Interviewer: The target is a bacterial ABM domain-containing protein, or possibly one domain of it, and the binder is a nanobody, numbered sequentially along its chain.

Target: MILEVAILDVKPSLTAEFEIAFKTASEIISSMPGYISLELQRCIEDTNRYILLVQWQSLEDHTIGFRQSPKYEEWRALLHHFYDPFPTVQHYQLVM

Starting nanobody: EVQLVESGGGLVQAGGSLRLSCVASGIIDSKDAMAWYRQPPGNERDWVATIALDAAGYADSVKGRFTVSRDNAKNTLYLQMNSLEPEDTATYYCWDYGRKIWGQGTLVTVSS

Structure prediction before any mutation:
């Protein structure tokens, strides 16, 4: 299992719209092979900031399967205009 | 109850242009995204373009040739299709993400 992690900085005044759009976008990613689960959490200290946590069966299910699919392009169309700055994505393995 | 009705399809030669319209017959929340999909004969429905608020995204196969837009006052979604190719032949559907409803489709045929 691989954890995808992204810190999302959403444009001020658009957080409510972002959350509505994210509910729709979560249905897209949840249909992907190798998807296990997703959490979107909101930062308490900075209410325009979120953390996205996605569990995948393998790194390649995310980086190839999803990222190179038409469903990723649709995901971008729904979500990417909300971000400022655009997020960096990293992947984690369980250690303990 | 809300219905989506596509129009503007037809027969066009390669290199030509068409403009598709999708009219909603009821109240649509303008904050919800809308999309165009297409189904080539004998194939699955493929994503074409999405408009969310004032931002638009496109499938790689149509970038630079197709433009999605919406007129919220008219409850209408548009797809301007330029430089049409035979592989653009399909039934085109509009989709409302918020209500999760499809239109009936409009057929576009692009001849060589």
């Amino acid at each position: 299992m691989i954890l995808e992690v992204a810190i999302l900085d959403v444009k001020p005044s658009l957080t409510a719209e972002f959350e509505i759009a994210f509910k729709t976008a979560s249905e897209i990613i949840s249909s992907m092979p190798g998807y296990i689960s997703l959490e979107l959490q909101r930062c308490i200290e900075d209410t325009n900031r979120y953390i996205l946590l996605v569990q995948w069966q393998s790194l390649e299910d995310h980086t190839i399967g999803f990222r190179q699919s038409p469903k990723y392009e649709e995901w971008r169309a729904l979500l990417h205009h909300f971000y400022d700055p655009f997020p960096t994505v990293q992947h984690y393995q369980l250690v303990m | 109850e809300v219905q989506l009705v596509e129009s503007g399809g037809g027969l066009v030669q390669a290199g030509g242009s068409l403009r598709l319209s999708c009219v909603a017959s009821g109240i649509i929340d303008s904050k919800d995204a809308m999309a165009w999909y297409r189904q080539p004969p004998g194939n699955e429905r493929d994503w074409v373009a999405t408009i969310a608020l004032d931002a638009a995204g496109y499938a790689d196969s149509v970038k630079g040739r197709f433009t999605v837009s919406r007129d919220n006052a008219k409850n209408t979604l548009y797809l301007q299709m330029n430089s049409l190719e035979p592989e653009d032949t399909a039934t085109y559907y509009c989709w409302d993400y918020g209500r999760k409803i499809w239109g009936q489709g409009t057929l576009v045929t692009v001849s060589s």

What is the site like?

Designer: It is mostly helical. The target's I20, L78, F82 and loop residue L14 offer hydrophobic surface beside T24, A77 and H81, with acidic E17, E27, E73 and E74 around them. The nanobody meets it with CDR2, CDR3 and framework residues, including W47 against target E73, E74 and A77, and Y37 hydrogen-bonded to E74. All structures and shifts in binding here come from computation, not measurement.

Interviewer: With the starting design as the reference, what does A52L+G57N do?

Designer: It is a far poorer predicted binder. In CDR2, A52 rests against target H81 and G57 grazes A77. The larger side chains may crowd that helix, but the variant has no reliable pose to confirm it.

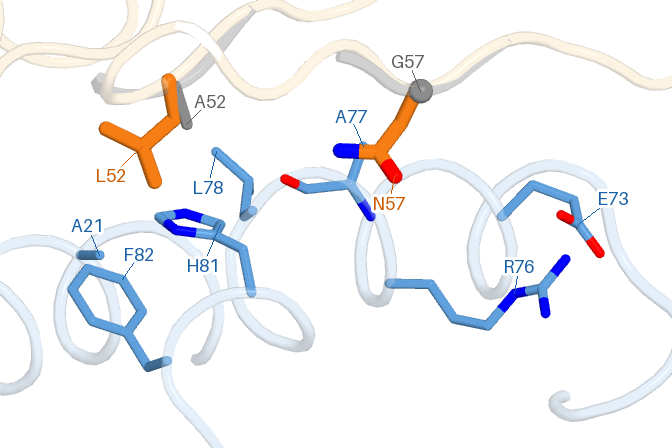
A52L+G57N overlaid on the reference pose near target A77 and H81, with old side chains gray, new ones orange and target residues blue. Each close-up shows one of several predicted models, with close polar atoms joined by dashes; the text counts only contacts that most of the models share.

Interviewer: And L53H+Y97D?

Designer: That comes out far behind in the prediction, with no dependable placement. CDR2's L53 lies against target E17, H81 and F82, while CDR3's Y97 covers T24, E74 and L78 and hydrogen-bonds to E74. Aspartate would remove the ring and put acid near acid.

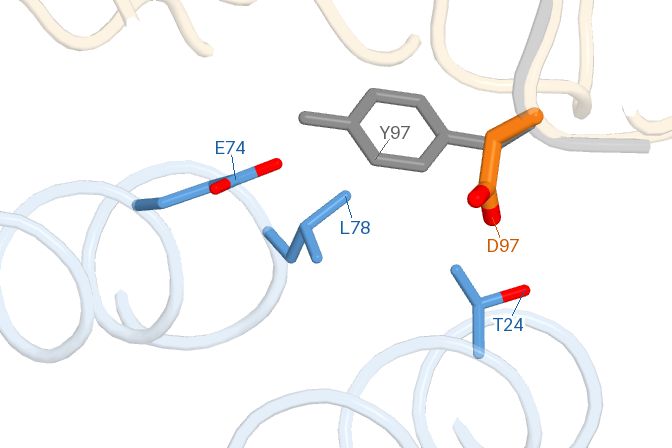
Y97D overlaid on the reference pose, with target T24, E74 and L78.

Interviewer: What about K31N+Y97D?

Designer: Again a much poorer predicted binder, with an uncertain pose. K31, in CDR1, only brushes target E17. Suspicion falls on the shared Y97D, though it never appears alone.

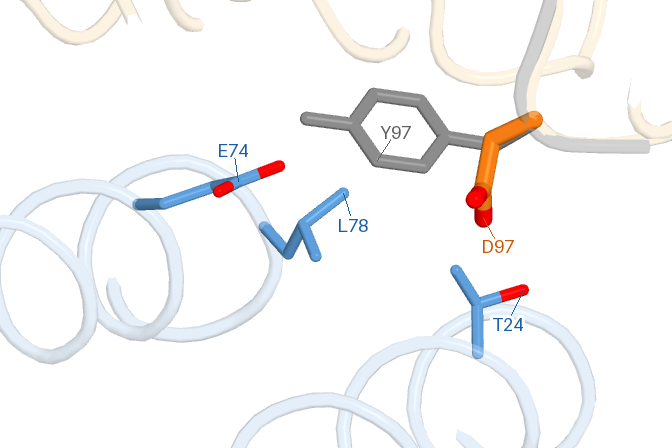
Y97D on the reference pose, beside target T24, E74 and L78.

Interviewer: How does D32N+A52V fare?

Designer: In the prediction it falls far behind. CDR1's D32 has no lasting target contact, and valine adds only modest bulk where A52 meets target H81. No trustworthy pose emerges, and the old contacts don't explain why.

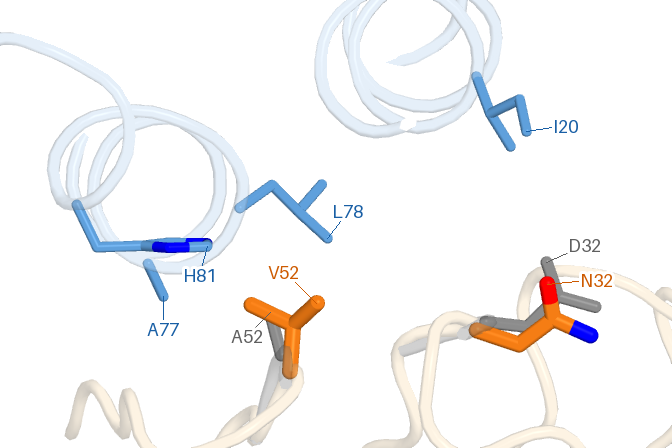
D32N+A52V overlaid on the reference pose, near target I20, L78 and H81.

Interviewer: And D32Y+G98V?

Designer: This is a better predicted binder and becomes the reference. Y32 reaches target I20, which the aspartate did not, plausibly covering hydrophobic surface while removing a negative charge near an acidic site. Position 98, in CDR3, makes no steady contact before or after, and framework K63 loses its salt bridge to target E73. The gain belongs to the pair.

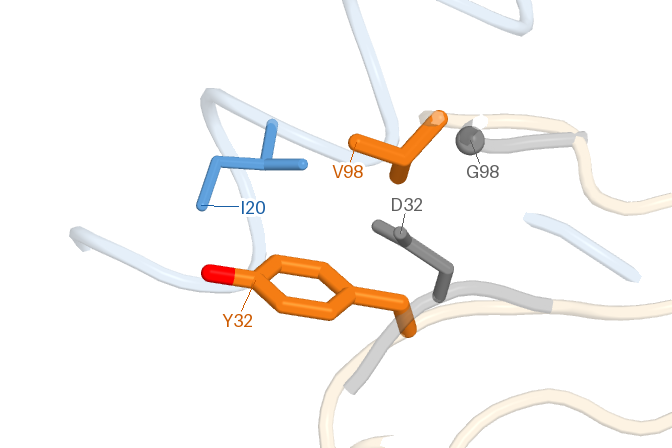
D32Y+G98V, shown with target I20.

Interviewer: What happens with A33P+A52V?

Designer: It comes out ahead in the prediction, so both changes join the reference. In CDR1, A33 hardly reaches target L78, whereas proline sits against it. V52 keeps the contact with target H81 and adds L78 and F82, so small nonpolar side chains seem to fill out this patch. A52V was also in the unfavorable pair with D32N, so its effect may depend on its neighbors.

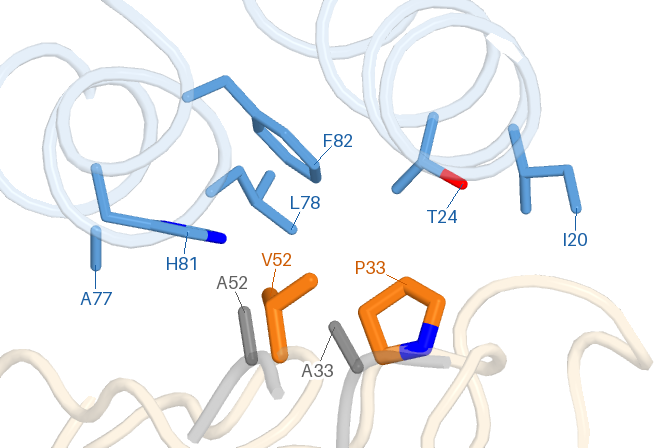
A33P+A52V, with target L78, H81 and F82.

Interviewer: How about T50I+Y97F?

Designer: The result is a far poorer predicted binder that cannot be placed with confidence. CDR2's T50 sits against target A77 and L78, and isoleucine is bulkier. Phenylalanine keeps Y97's ring but cannot hydrogen-bond to target E74. Both changes remove a hydroxyl, and either could be responsible.

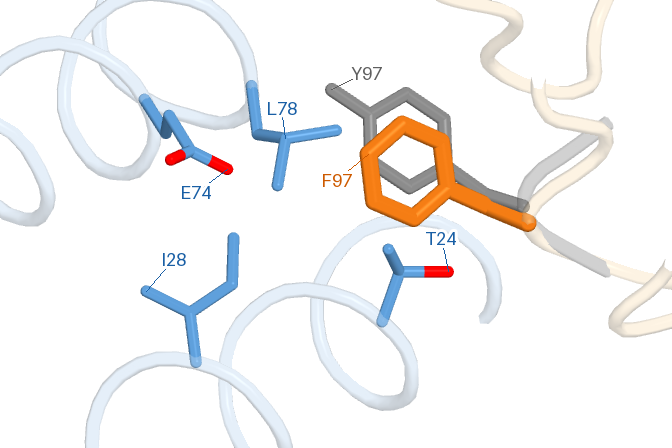
Y97F, with target T24, E74 and L78.

Interviewer: And P33N+T50S?

Designer: The prediction puts it far behind, without a reliable pose. Both original residues touch target L78. Asparagine is polar and serine lacks threonine's methyl group, so I suspect the leucine loses nonpolar cover.

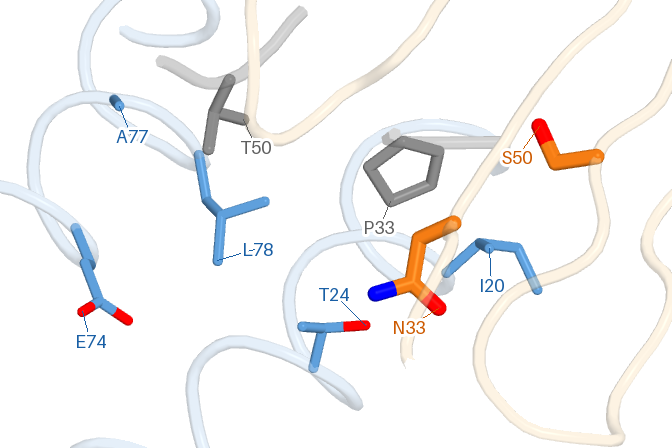
P33N+T50S, with target A77 and L78.

Interviewer: What does K31D+G57T give?

Designer: A much poorer predicted binder. K31 skims target E17 and I20, while D31 brings a negative charge close to E17, probably causing repulsion. T57 presses on target A77, which glycine only grazed, but that added contact doesn't rescue the pair.

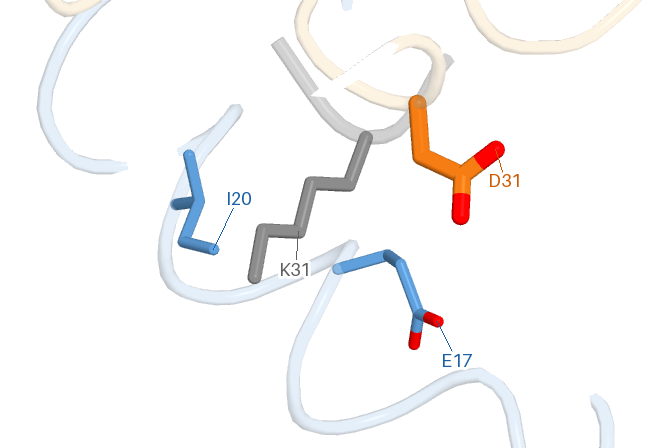
K31D, with target E17 and I20.

Interviewer: And T50L+G57L?

Designer: It lands far behind in the prediction. L50 still meets target A77 and L78, and L57 lies on A77. Framework D60 gains a backbone hydrogen bond to target E73, and K63 no longer sits near like-charged R76, but V52 loses target L78. The extra bulk may shift the nanobody off its snug fit.

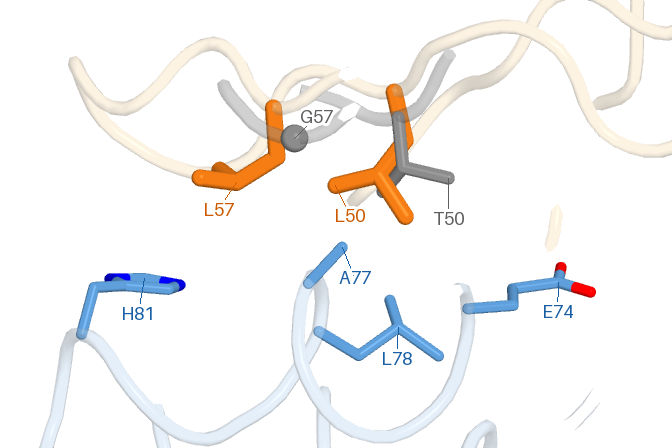
T50L+G57L, with target A77 and L78.

Interviewer: How does L53R+V98D do?

Designer: It is a poorer predicted binder. In this reference, L53 touches target L14, E17 and F82. Arginine keeps the first two and forms a salt bridge with E17, but gives up F82. D98 loses valine's faint touch on target I20 and T24, while D60 now lies against target E73. The salt bridge apparently cannot offset the rest.

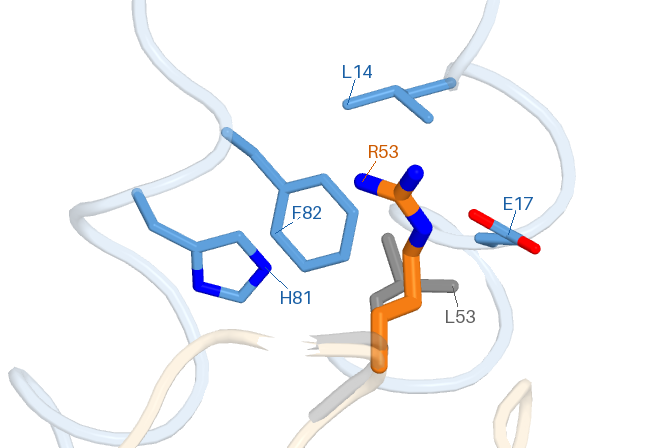
L53R, with target L14, E17 and F82.

Interviewer: What about V52H+Y97L?

Designer: That pair comes out far behind in the prediction. H52 retains target H81 and F82 but trades L78 for E17. L97 keeps target T24 and L78 but loses E74, hydrogen bond included. D60 gains a backbone hydrogen bond to target E73, yet the losses at L78 and E74 likely matter more.

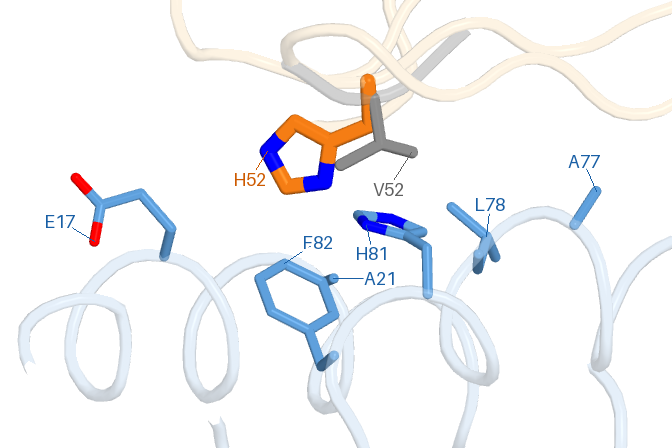
V52H, with target E17, L78, H81 and F82.

Interviewer: And K31F+L53D?

Designer: Predicted binding is poorer. Neither new residue holds a steady contact, so K31's light touch on target E17 and I20 goes, along with L53's packing on L14, E17 and F82. A short, acidic side chain seems ill suited to hydrophobic surface next to a glutamate.

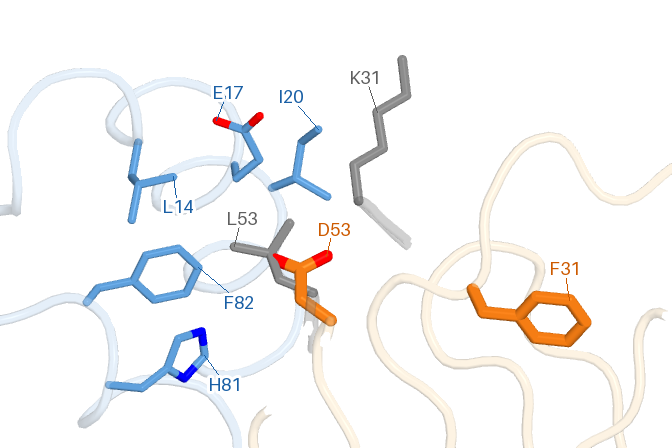
K31F+L53D, with target L14, E17, I20 and F82.

Interviewer: What comes of K31W+V98N?

Designer: It comes out behind in the prediction. The original residues brush the target, K31 at E17 and I20, and V98 at I20 and T24. Neither replacement stays in contact. Those are small losses, though removing a positive charge near E17 might contribute.

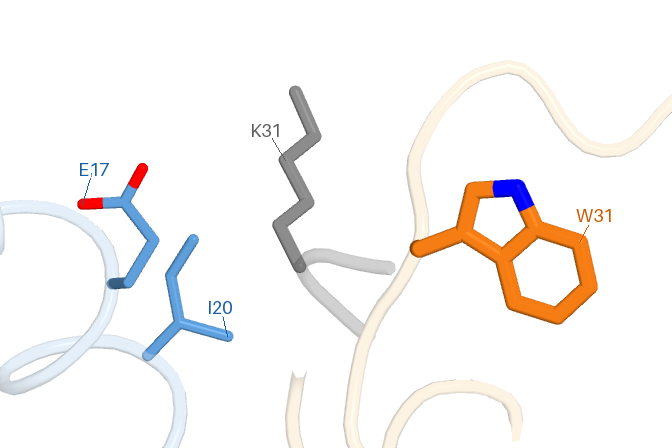
K31W, with target E17 and I20.

Interviewer: And V52A+K100D?

Designer: This is a far poorer predicted binder, with no convincing pose. Alanine shrinks the side chain that spans target L78, H81 and F82. CDR3's K100 forms a salt bridge with target E27, which aspartate could turn into repulsion. The starting design has a pose with A52, so I suspect the charge reversal.

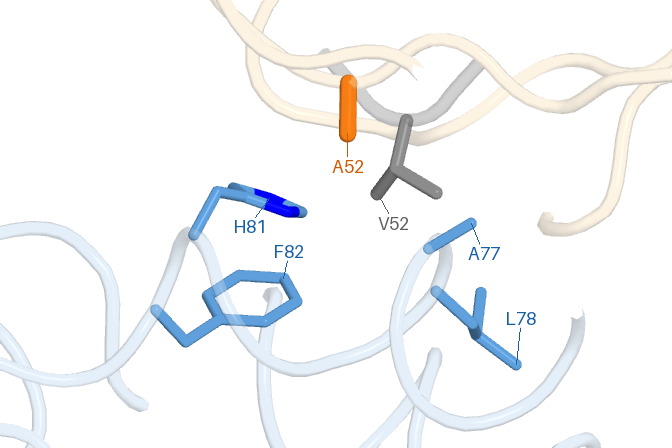
V52A, with target L78, H81 and F82.

Interviewer: How about L53D+A59V?

Designer: The prediction places it behind the reference. D53 gives up target L14, E17 and F82 and only grazes H81. In CDR2, V59 loses alanine's slight contact with target E73, and K63 is no longer close to target R76. As in the other L53D round, lost hydrophobic packing is a likely cost.

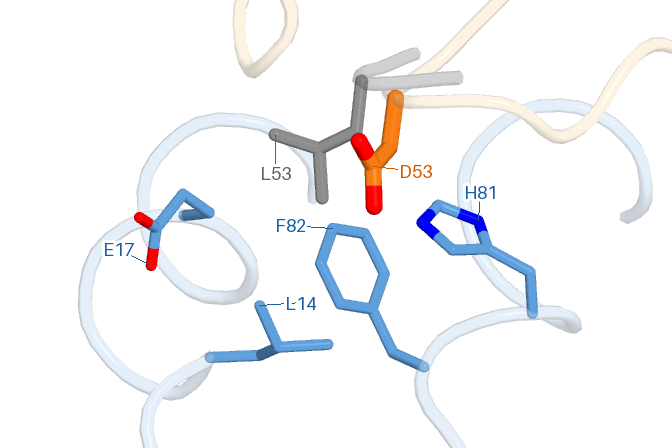
L53D, with target L14, E17, H81 and F82.

Interviewer: And V98G+R99N?

Designer: It is a much poorer predicted binder. G98 loses a light touch on target I20 and T24, position 99 has no steady contact either way, and K31 now packs against I20. These contacts don't explain so large a drop. A looser CDR3 or the lost positive charge might.

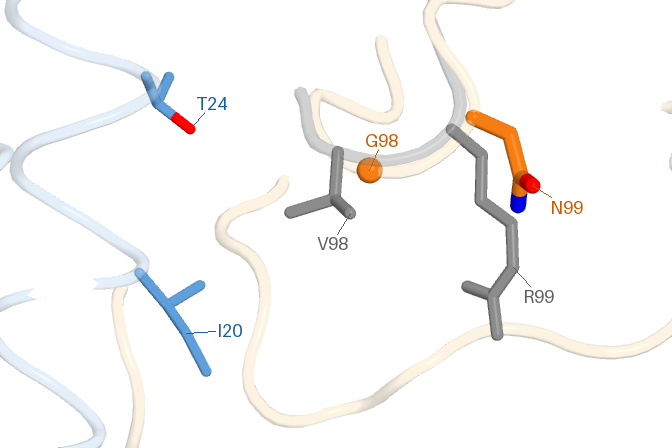
V98G+R99N, with target I20 and T24.

Interviewer: Which design is best overall?

Designer: The reference carrying D32Y+A33P+A52V+G98V. It is a far better predicted binder than the start, and its modelled interface is confident.

Final nanobody: EVQLVESGGGLVQAGGSLRLSCVASGIIDSKYPMAWYRQPPGNERDWVATIVLDAAGYADSVKGRFTVSRDNAKNTLYLQMNSLEPEDTATYYCWDYVRKIWGQGTLVTVSS

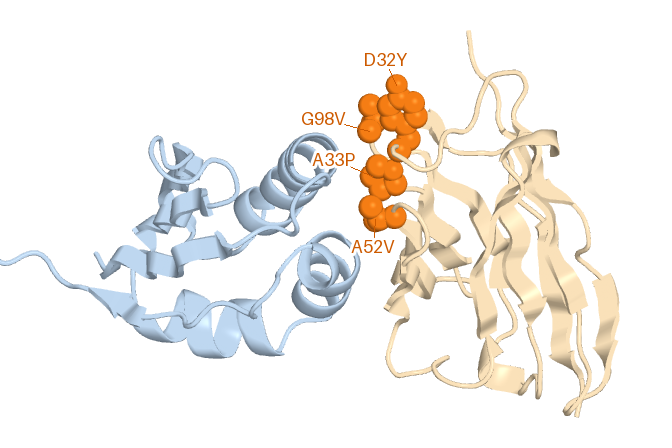
The final complex, with the target pale blue, the nanobody pale orange and side chains that differ from the start as orange spheres.

Interviewer: So what does this target want from a binder?

Designer: The predictions favor close, moderately sized packing over the target's A77, L78, H81 and F82. The nanobody supplies it with proline at 33, threonine at 50, valine at 52 and alanine at 55, while leucine at 53 reaches target L14 and F82, and W47 lies along the helix at A77. They also favor polar partners for the target's glutamates: Y37 and Y97 hydrogen-bonded to E74, and K100 paired with E27. Y32 and V98 are favored together, though neither is among the final design's main contacts.

The predictions discourage acidic residues at binder positions 31, 53, 97, 98 and 100, bulk at 50 and 57, leucine or histidine at 52, and replacing Y97. Every change came in a pair, so these single-position preferences remain inferences. Above all, the modelled interface favors keeping target L78 and F82 covered and its glutamates partnered.